# Mutating a nanobody against a Sphingomonadales RNA-binding protein

The target was an RNA-binding protein from Sphingomonadales.

Target sequence: MASPGAAGSIRLDKLLWYLRFARSRSLAQALIAAGHIRLDGRRVTRASCAVHAGQTLVLPVGERIEVLRLLSLPGRRGPASEAQAHYLRLGPEAPSPPSAAISGEGKAVSRDASDEPME

Starting nanobody, numbered sequentially: EVQLLESGGGEVQPGGSLRLSCAASGFTLSSSHMSWYRQAPGKQREWVSHIYDDGLTYYAESVKGRFTISRDNAKNTLYLQMSSLRAEDTAVYYCARLWVSSSSYRYVWGQGTLVTVKP

Modelled complex:
């Protein structure tokens, strides 16, 4: 089933600006051109790249790399709380202990993303 | 099974250097998103550096110019070269692998290696 936004899209540069990941559209365009953004795992460098709800972004935000899922398309650059309602963070949310072996927290093991957003 | 094993931590004086290693098994490091994180006692885990699946690198502002992320694909090993170390760099350092698709994501963490910078 297509997501609610399957027919709708937004330009990547506008999206980054509306979500407050860039302070201006031209800074968003520079970030995109630098090649640091992945959309559904693919590198994107065109500012006009169409983005839909349900897609996953990997990008630098502030002093960290963020992995997030776009839940809905913003219609404007509103306050930060409005922007944050449009996406779910999938990356690590400062967990105190590292993820451990399936049998515990003692050794490095994989943690499947299909577990809850777990973080 | 995907596993990561950090090594190379230790005690150094301010201004000193260390190189951390993260041996990877169960996947090909050269086509993966890899990061270094660190966690100081009593603090939240902090992102340090990232190398994208195509080799592009990015750094937290606090370590730019002092730390270099790199990898040796023949040895399937990720590195963090640290120089000009400061007391505030004292932390347990973790390597992490990020895998992302349109419908899921997955983090795998190492056990960590302790870096202590004595004042």
């Amino acid at each position: 089933m297509a997501s609610p936004g399957a027919a709708g899209s937004i330009r990547l540069d506008k999206l980054l600006w509306y979500l407050r990941f860039a302070r201006s559209r031209s800074l968003a365009q520079a970030l995109i051109a630098a090649g640091h953004i992945r959309l559904d795992g693919r590198r994107v460098t065109r500012a006009s790249c169409a983005v839909h709800a349900g897609q996953t972004l990997v990008l630098p935000v502030g002093e960290r790399i963020e992995v997030l899922r776009l839940l809905s398309l913003p219609g404007r650059r509103g306050p930060a709380s409005e922007a944050q309602a449009h996406y779910l963070r999938l990356g690590p949310e400062a967990p105190s202990p590292p993820s451990a072996a399936i049998s515990g927290e003692g050794k490095a093991v994989s943690r499947d993303a299909s577990d809850e957003p777990m973080e | 099974e995907v596993q990561l094993l950090e090594s190379g931590g230790g005690e150094v004086q301010p201004g000193g250097s260390l190189r951390l290693s993260c041996a990877a098994s169960g996947f090909t490091l050269s086509s993966s998103h890899m990061s270094w994180y660190r966690q100081a006692p009593g603090k939240q885990r902090e992102w340090v550096s990232h190398i994208y699946d195509d080799g592009l690198t990015y750094y937290a502002e606090s370590v730019k110019g002092r730390f270099t992320i790199s990898r040796d694909n023949a040895k399937n090993t990720l590195y963090l070269q640290m120089s000009s170390l400061r007391a505030e760099d004292t932390a347990v350092y973790y390597c992490a692998r990020l895998w992302v698709s349109s419908s899921s994501y997955r983090y795998v963490w190492g056990q960590g290696t302790l870096v202590t910078v004595k004042p």

All structures and binding effects here were computed, and none is an experimental finding.

## Step 1: Asp54Tyr + Tyr105Val

The binder's Asp54 (CDR2) and Tyr105 (CDR3) had no assignable contacts, since the starting design could not be placed reliably. The variant was predicted to bind more weakly and was dropped. Its placement was also uncertain, leaving the result unexplained.

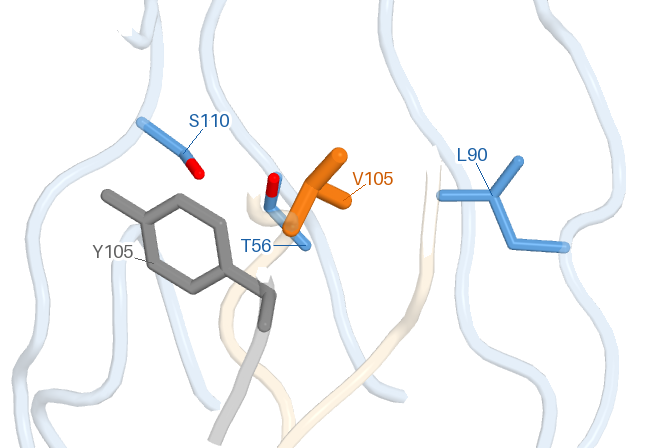
Tyr105Val near target Thr56 and Leu90, with the old binder overlaid on the new pose (old side chain gray, new orange, target blue). In every panel, a dashed line is a polar contact in that particular model; a bond that most other predictions lack is treated as absent in the text.

## Step 2: His50Tyr

His50, in CDR2, likewise had no known partners. Tyrosine made a poorer predicted binder, so the starting design remained the incumbent. No dependable pose emerged to suggest why.

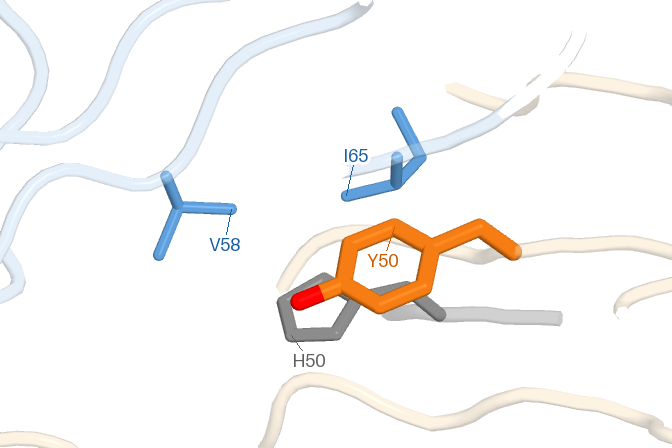
His50Tyr beside target Val58 and Ile65.

## Step 3: Tyr107Trp

Tyr107, in CDR3, also lacked defined contacts. With tryptophan there, the nanobody was predicted to bind more tightly and became the incumbent. It now had a credible pose, with Trp107 against target Gly91 and Pro92. The broad indole probably covered this glycine-proline stretch better than a phenol could.

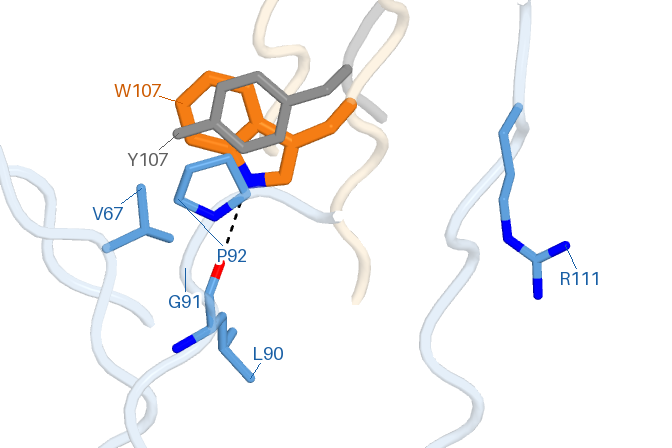
Tyr107Trp with target Leu90, Gly91 and Pro92.

## Step 4: Asp53Ser + Leu98Tyr

Asp53 (CDR2) formed a salt bridge with target Arg38, while Leu98 (CDR3) lay against target Val58 and Val67. The variant was a far poorer predicted binder and was discarded. It had no reliable pose. Lost charge pairing or crowding of the valines could have been responsible.

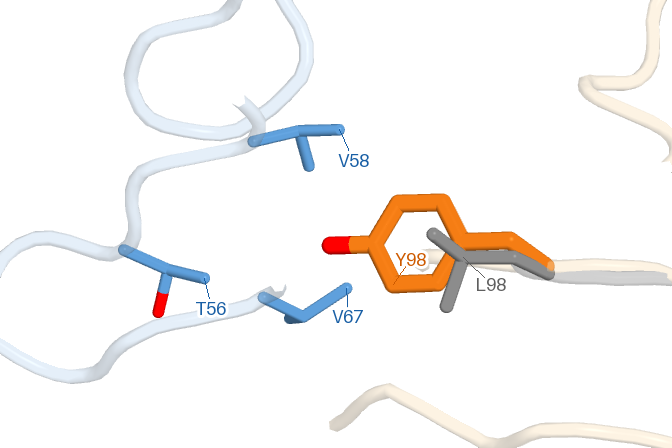
Leu98Tyr overlaid on the earlier pose, near target Val58 and Val67.

## Step 5: Tyr105Val

Tyr105 rested on target Leu90. Valine, introduced alone this time, gave a better predicted binder and was carried forward. In a shifted pose, Val105 reached both Val67 and Leu90 of the target, suggesting that a compact aliphatic group suited this hydrophobic patch. Step 1 had differed in carrying Asp54Tyr and lacking Trp107.

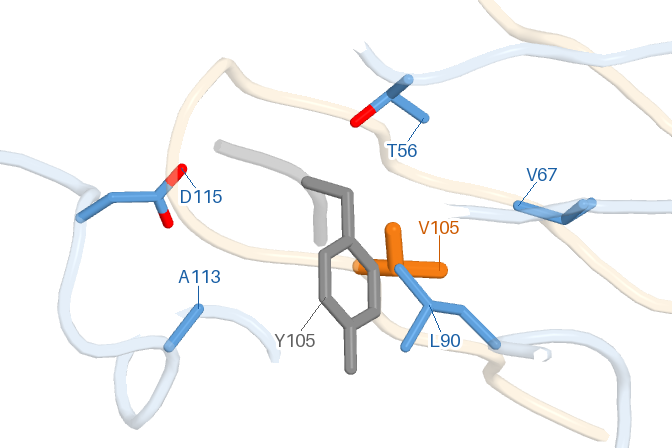
Tyr105Val with target Thr56, Val67 and Leu90.

## Step 6: Leu56Val

Leu56, in CDR2, covered target Gly35 and His36. The valine variant was predicted to bind more weakly, and leucine stayed. The pose moved and Val56 kept only His36. Its shorter reach may have cost more than was gained from a new hydrogen bond between binder Arg45 and the target's Glu93 backbone.

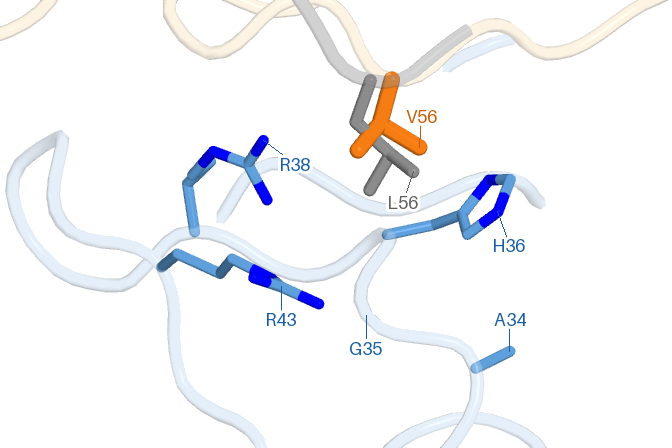
Leu56Val beside target Gly35 and His36.

## Step 7: Ser104Lys

Ser104, in CDR3, only grazed target Arg69. Lysine left predicted binding essentially unchanged and was not kept. It found no lasting partner, perhaps facing solvent. The pose shifted, separating binder Arg45 from target Pro95 and binder Leu56 from target Gly35.

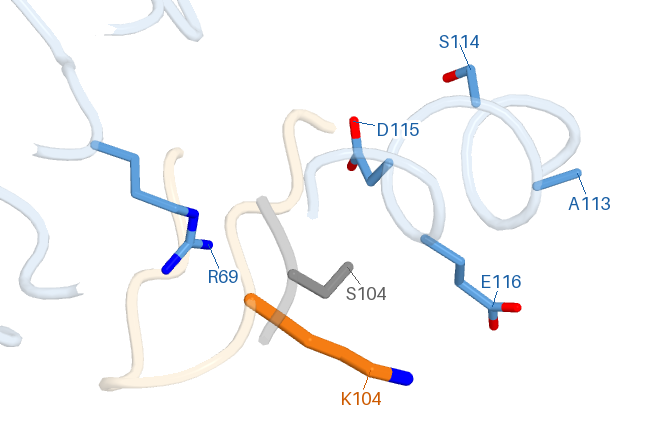
Ser104Lys with target Arg69, Asp115 and Glu116.

## Step 8: Val105Phe

Val105 sat against target Val67 and Leu90. Phenylalanine produced a much poorer predicted binder, so the incumbent stood. In an altered pose, the ring kept Leu90 but traded Val67 for target Arg111 and Asp112. Like tyrosine, it seemed too bulky to settle beside Val67.

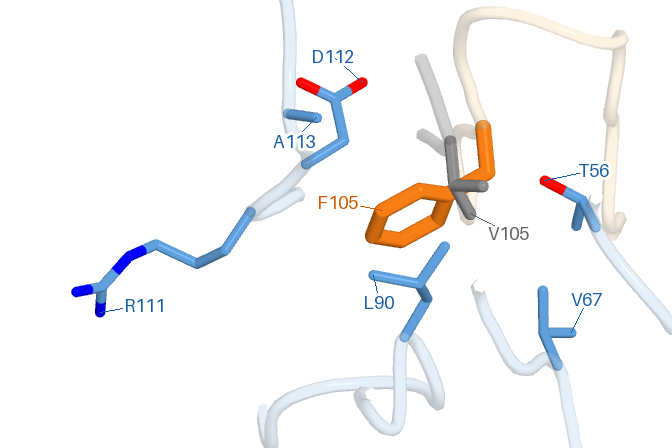
Val105Phe among target Val67, Leu90, Arg111 and Asp112.

## Step 9: Trp99Tyr + Trp107Phe

In CDR3, Trp99 leaned on target Glu116. Trp107 covered target Gly91 and Pro92 and by now also hydrogen-bonded to the Leu90 backbone. The double mutant was predicted to bind more weakly and was set aside. Both smaller rings kept their packing partners as the pose moved, but Phe107 had no donor for the hydrogen bond. That loss plausibly contributed, although neither mutation was tested alone.

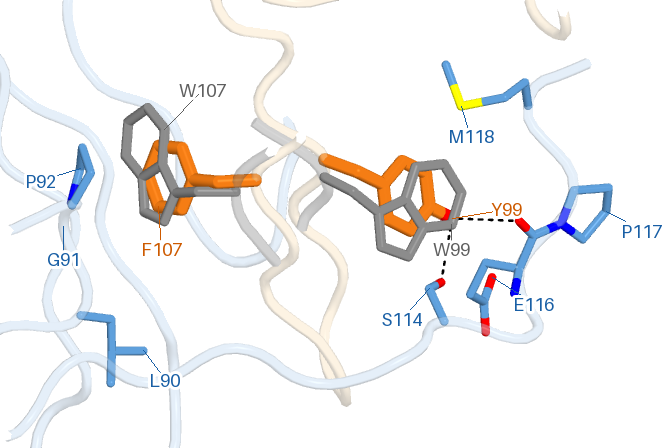
Trp99Tyr + Trp107Phe with target Leu90, Gly91, Pro92 and Glu116.

## Step 10: Trp99Arg + Trp107Leu

The same tryptophans, on target Glu116 and the Leu90 to Pro92 loop, became nonaromatic residues. This variant was predicted to bind far more weakly, and both tryptophans stayed. It could not be placed with confidence. Arginine might in principle have paired with Glu116, but apparently could not compensate for removing both rings.

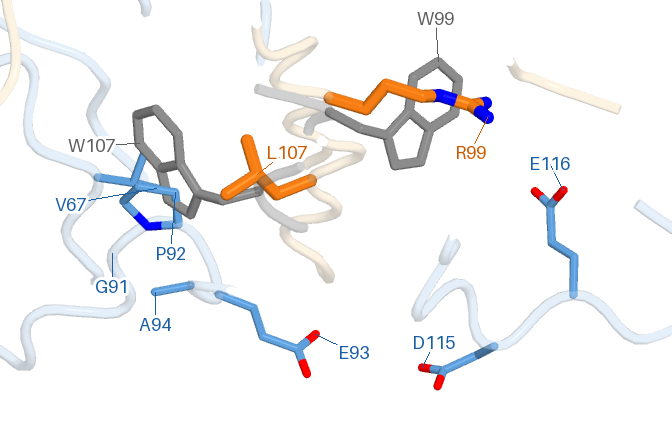
Trp99Arg + Trp107Leu near target Gly91, Pro92 and Glu116.

## Step 11: Tyr52Gln + Trp107Asp

Tyr52 (CDR2) lay against target His36 and Arg38 and hydrogen-bonded to the His36 backbone, while Trp107 held the target's Leu90 to Pro92 loop. Replacing both gave a far poorer predicted binder, which was dropped. No trustworthy pose remained. Lost aromatic surface at either site, or a charge against the largely nonpolar loop, could have explained it.

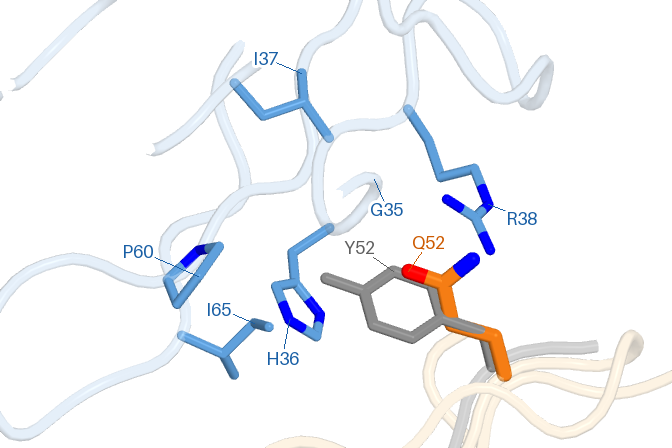
Tyr52Gln overlaid on the earlier pose, beside target His36 and Arg38.

## Step 12: Leu56Ala + Trp107Phe

Leu56 contacted target Gly35 and His36, and Trp107 had its loop packing and backbone hydrogen bond. With both made smaller, the nanobody was predicted to bind much more weakly, and the incumbent remained. The variant's pose was unresolved. Phe107 had been compatible with a defined pose in step 9, so trimming residue 56 may have added to the damage.

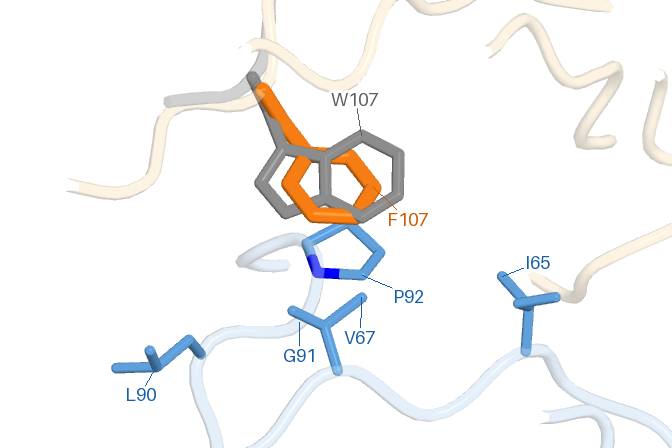
Trp107Phe overlaid on the earlier pose, with target Leu90, Gly91 and Pro92.

## Step 13: Tyr58Leu + Ser103Thr

Tyr58 (CDR2) rested on target His36 and Pro60, and Ser103 (CDR3) brushed target Arg69. The pair made a better predicted binder, which became the incumbent. Leu58 kept both partners, while Thr103 had no persistent contact. The pose shifted, and binder Arg45 and Leu56 lost target Pro95 and Gly35, respectively. These contacts did not explain the gain or show which mutation supplied it.

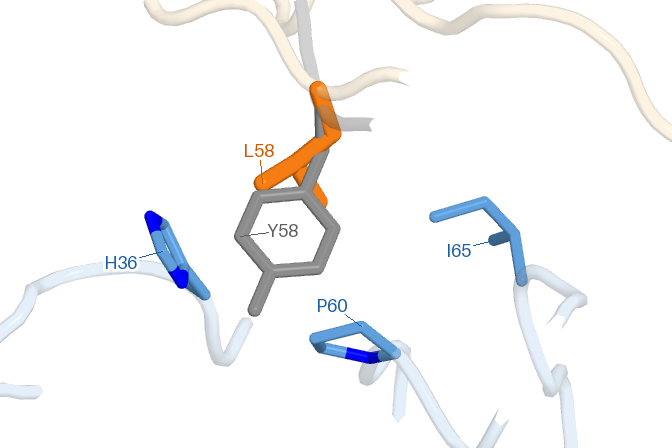
Tyr58Leu with target His36, Pro60 and Ile65.

## Step 14: Ser102Arg

Ser102, in CDR3, sat against target Asp40. Predicted binding was about the same with arginine, so serine stayed. After a pose shift, Arg102 only skimmed target Asp40 and Arg69. No salt bridge appeared, possibly because Arg69 offset the attraction to Asp40.

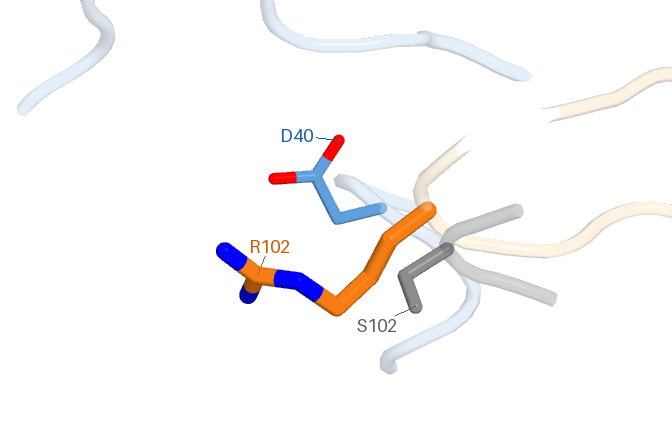
Ser102Arg beside target Asp40.

## Step 15: His33Ser + Leu56Val

His33 (CDR1) lay against target Arg38, and Leu56 against target His36. The variant was predicted to bind more tightly and took over as the incumbent. Ser33 had no stable partner, and Val56 lightly touched target Gly35, His36 and Arg38.

As the pose moved, binder Tyr52 gained target Val58, while framework Ala60 packed against target Glu63 and the Ser62 backbone hydrogen-bonded to it. Binder Asp53 lost its salt bridge to Arg38, and binder Val100 left Val58. Since Leu56Val alone had been unfavorable in step 6, the gain may have come from a repositioning allowed by Ser33 or the step 13 mutations.

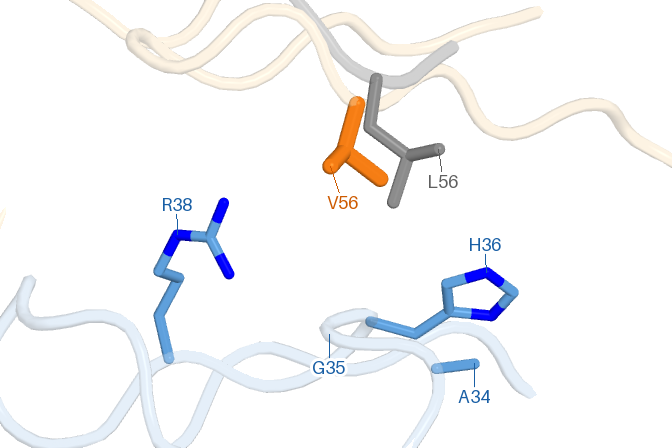
Leu56Val with target Gly35, His36 and Arg38.

## Step 16: Val56Trp

Val56 made only glancing contact with target Gly35, His36 and Arg38. Tryptophan yielded a far poorer predicted binder and was rejected. No reliable pose was found, perhaps because the indole was too large to fit beside this loop.

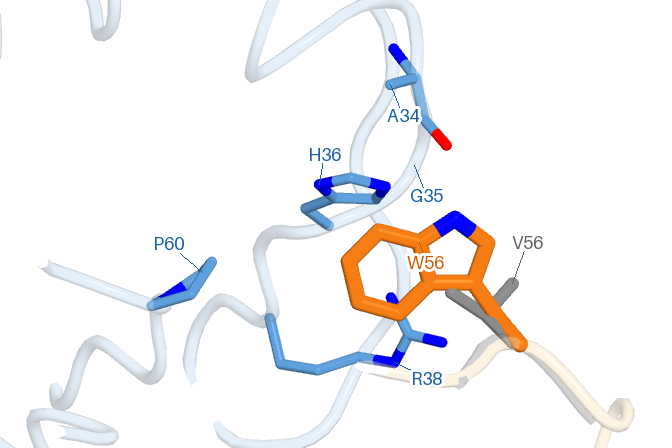
Val56Trp overlaid on the earlier pose, near target Gly35, His36 and Arg38.

## The final design

The best design came from step 15 and carried His33Ser + Leu56Val + Tyr58Leu + Ser103Thr + Tyr105Val + Tyr107Trp. It was predicted to bind far more tightly than the start, with a confidently modelled interface.

Final sequence: EVQLLESGGGEVQPGGSLRLSCAASGFTLSSSSMSWYRQAPGKQREWVSHIYDDGVTLYAESVKGRFTISRDNAKNTLYLQMSSLRAEDTAVYYCARLWVSSTSVRWVWGQGTLVTVKP

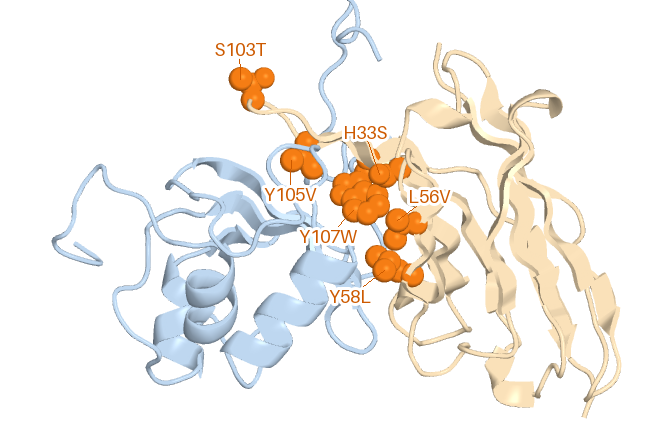
The final complex, with the target pale blue, the binder pale orange and the mutated side chains as orange spheres.

## What this target wants from a binder

The predictions favored a hydrophobic CDR3. Tryptophan at binder position 107 covered target Val67, Gly91 and Pro92 and donated a hydrogen bond to the Leu90 backbone. A compact valine at 105 fitted against target Thr56, Val67 and Leu90, while binder Leu98 met target Val58 and binder Trp99 met target Pro117.

In CDR2, the favored design placed aromatic Tyr52 and aliphatic Leu58 around target His36, with leucine or valine preferred at 56 depending on the other residues. Salt bridges joined binder Asp54 to target Arg38 and Arg43, and binder Arg106 to target Glu116. The framework added aromatic packing, with Trp47 on target Glu63 to Ile65 and Tyr37 and Trp109 on Pro92, plus hydrogen bonds from Glu61 and Ser62 to Glu63. Most of these contacts were never tested individually.

The predictions disfavored aromatic rings at 105, tryptophan at 56 and, in the starting design, tyrosine at 50. Every combination that removed Trp107 fared worse, as did those replacing Tyr52 or Leu98, and positive charge at 102 or 104 brought no predicted benefit.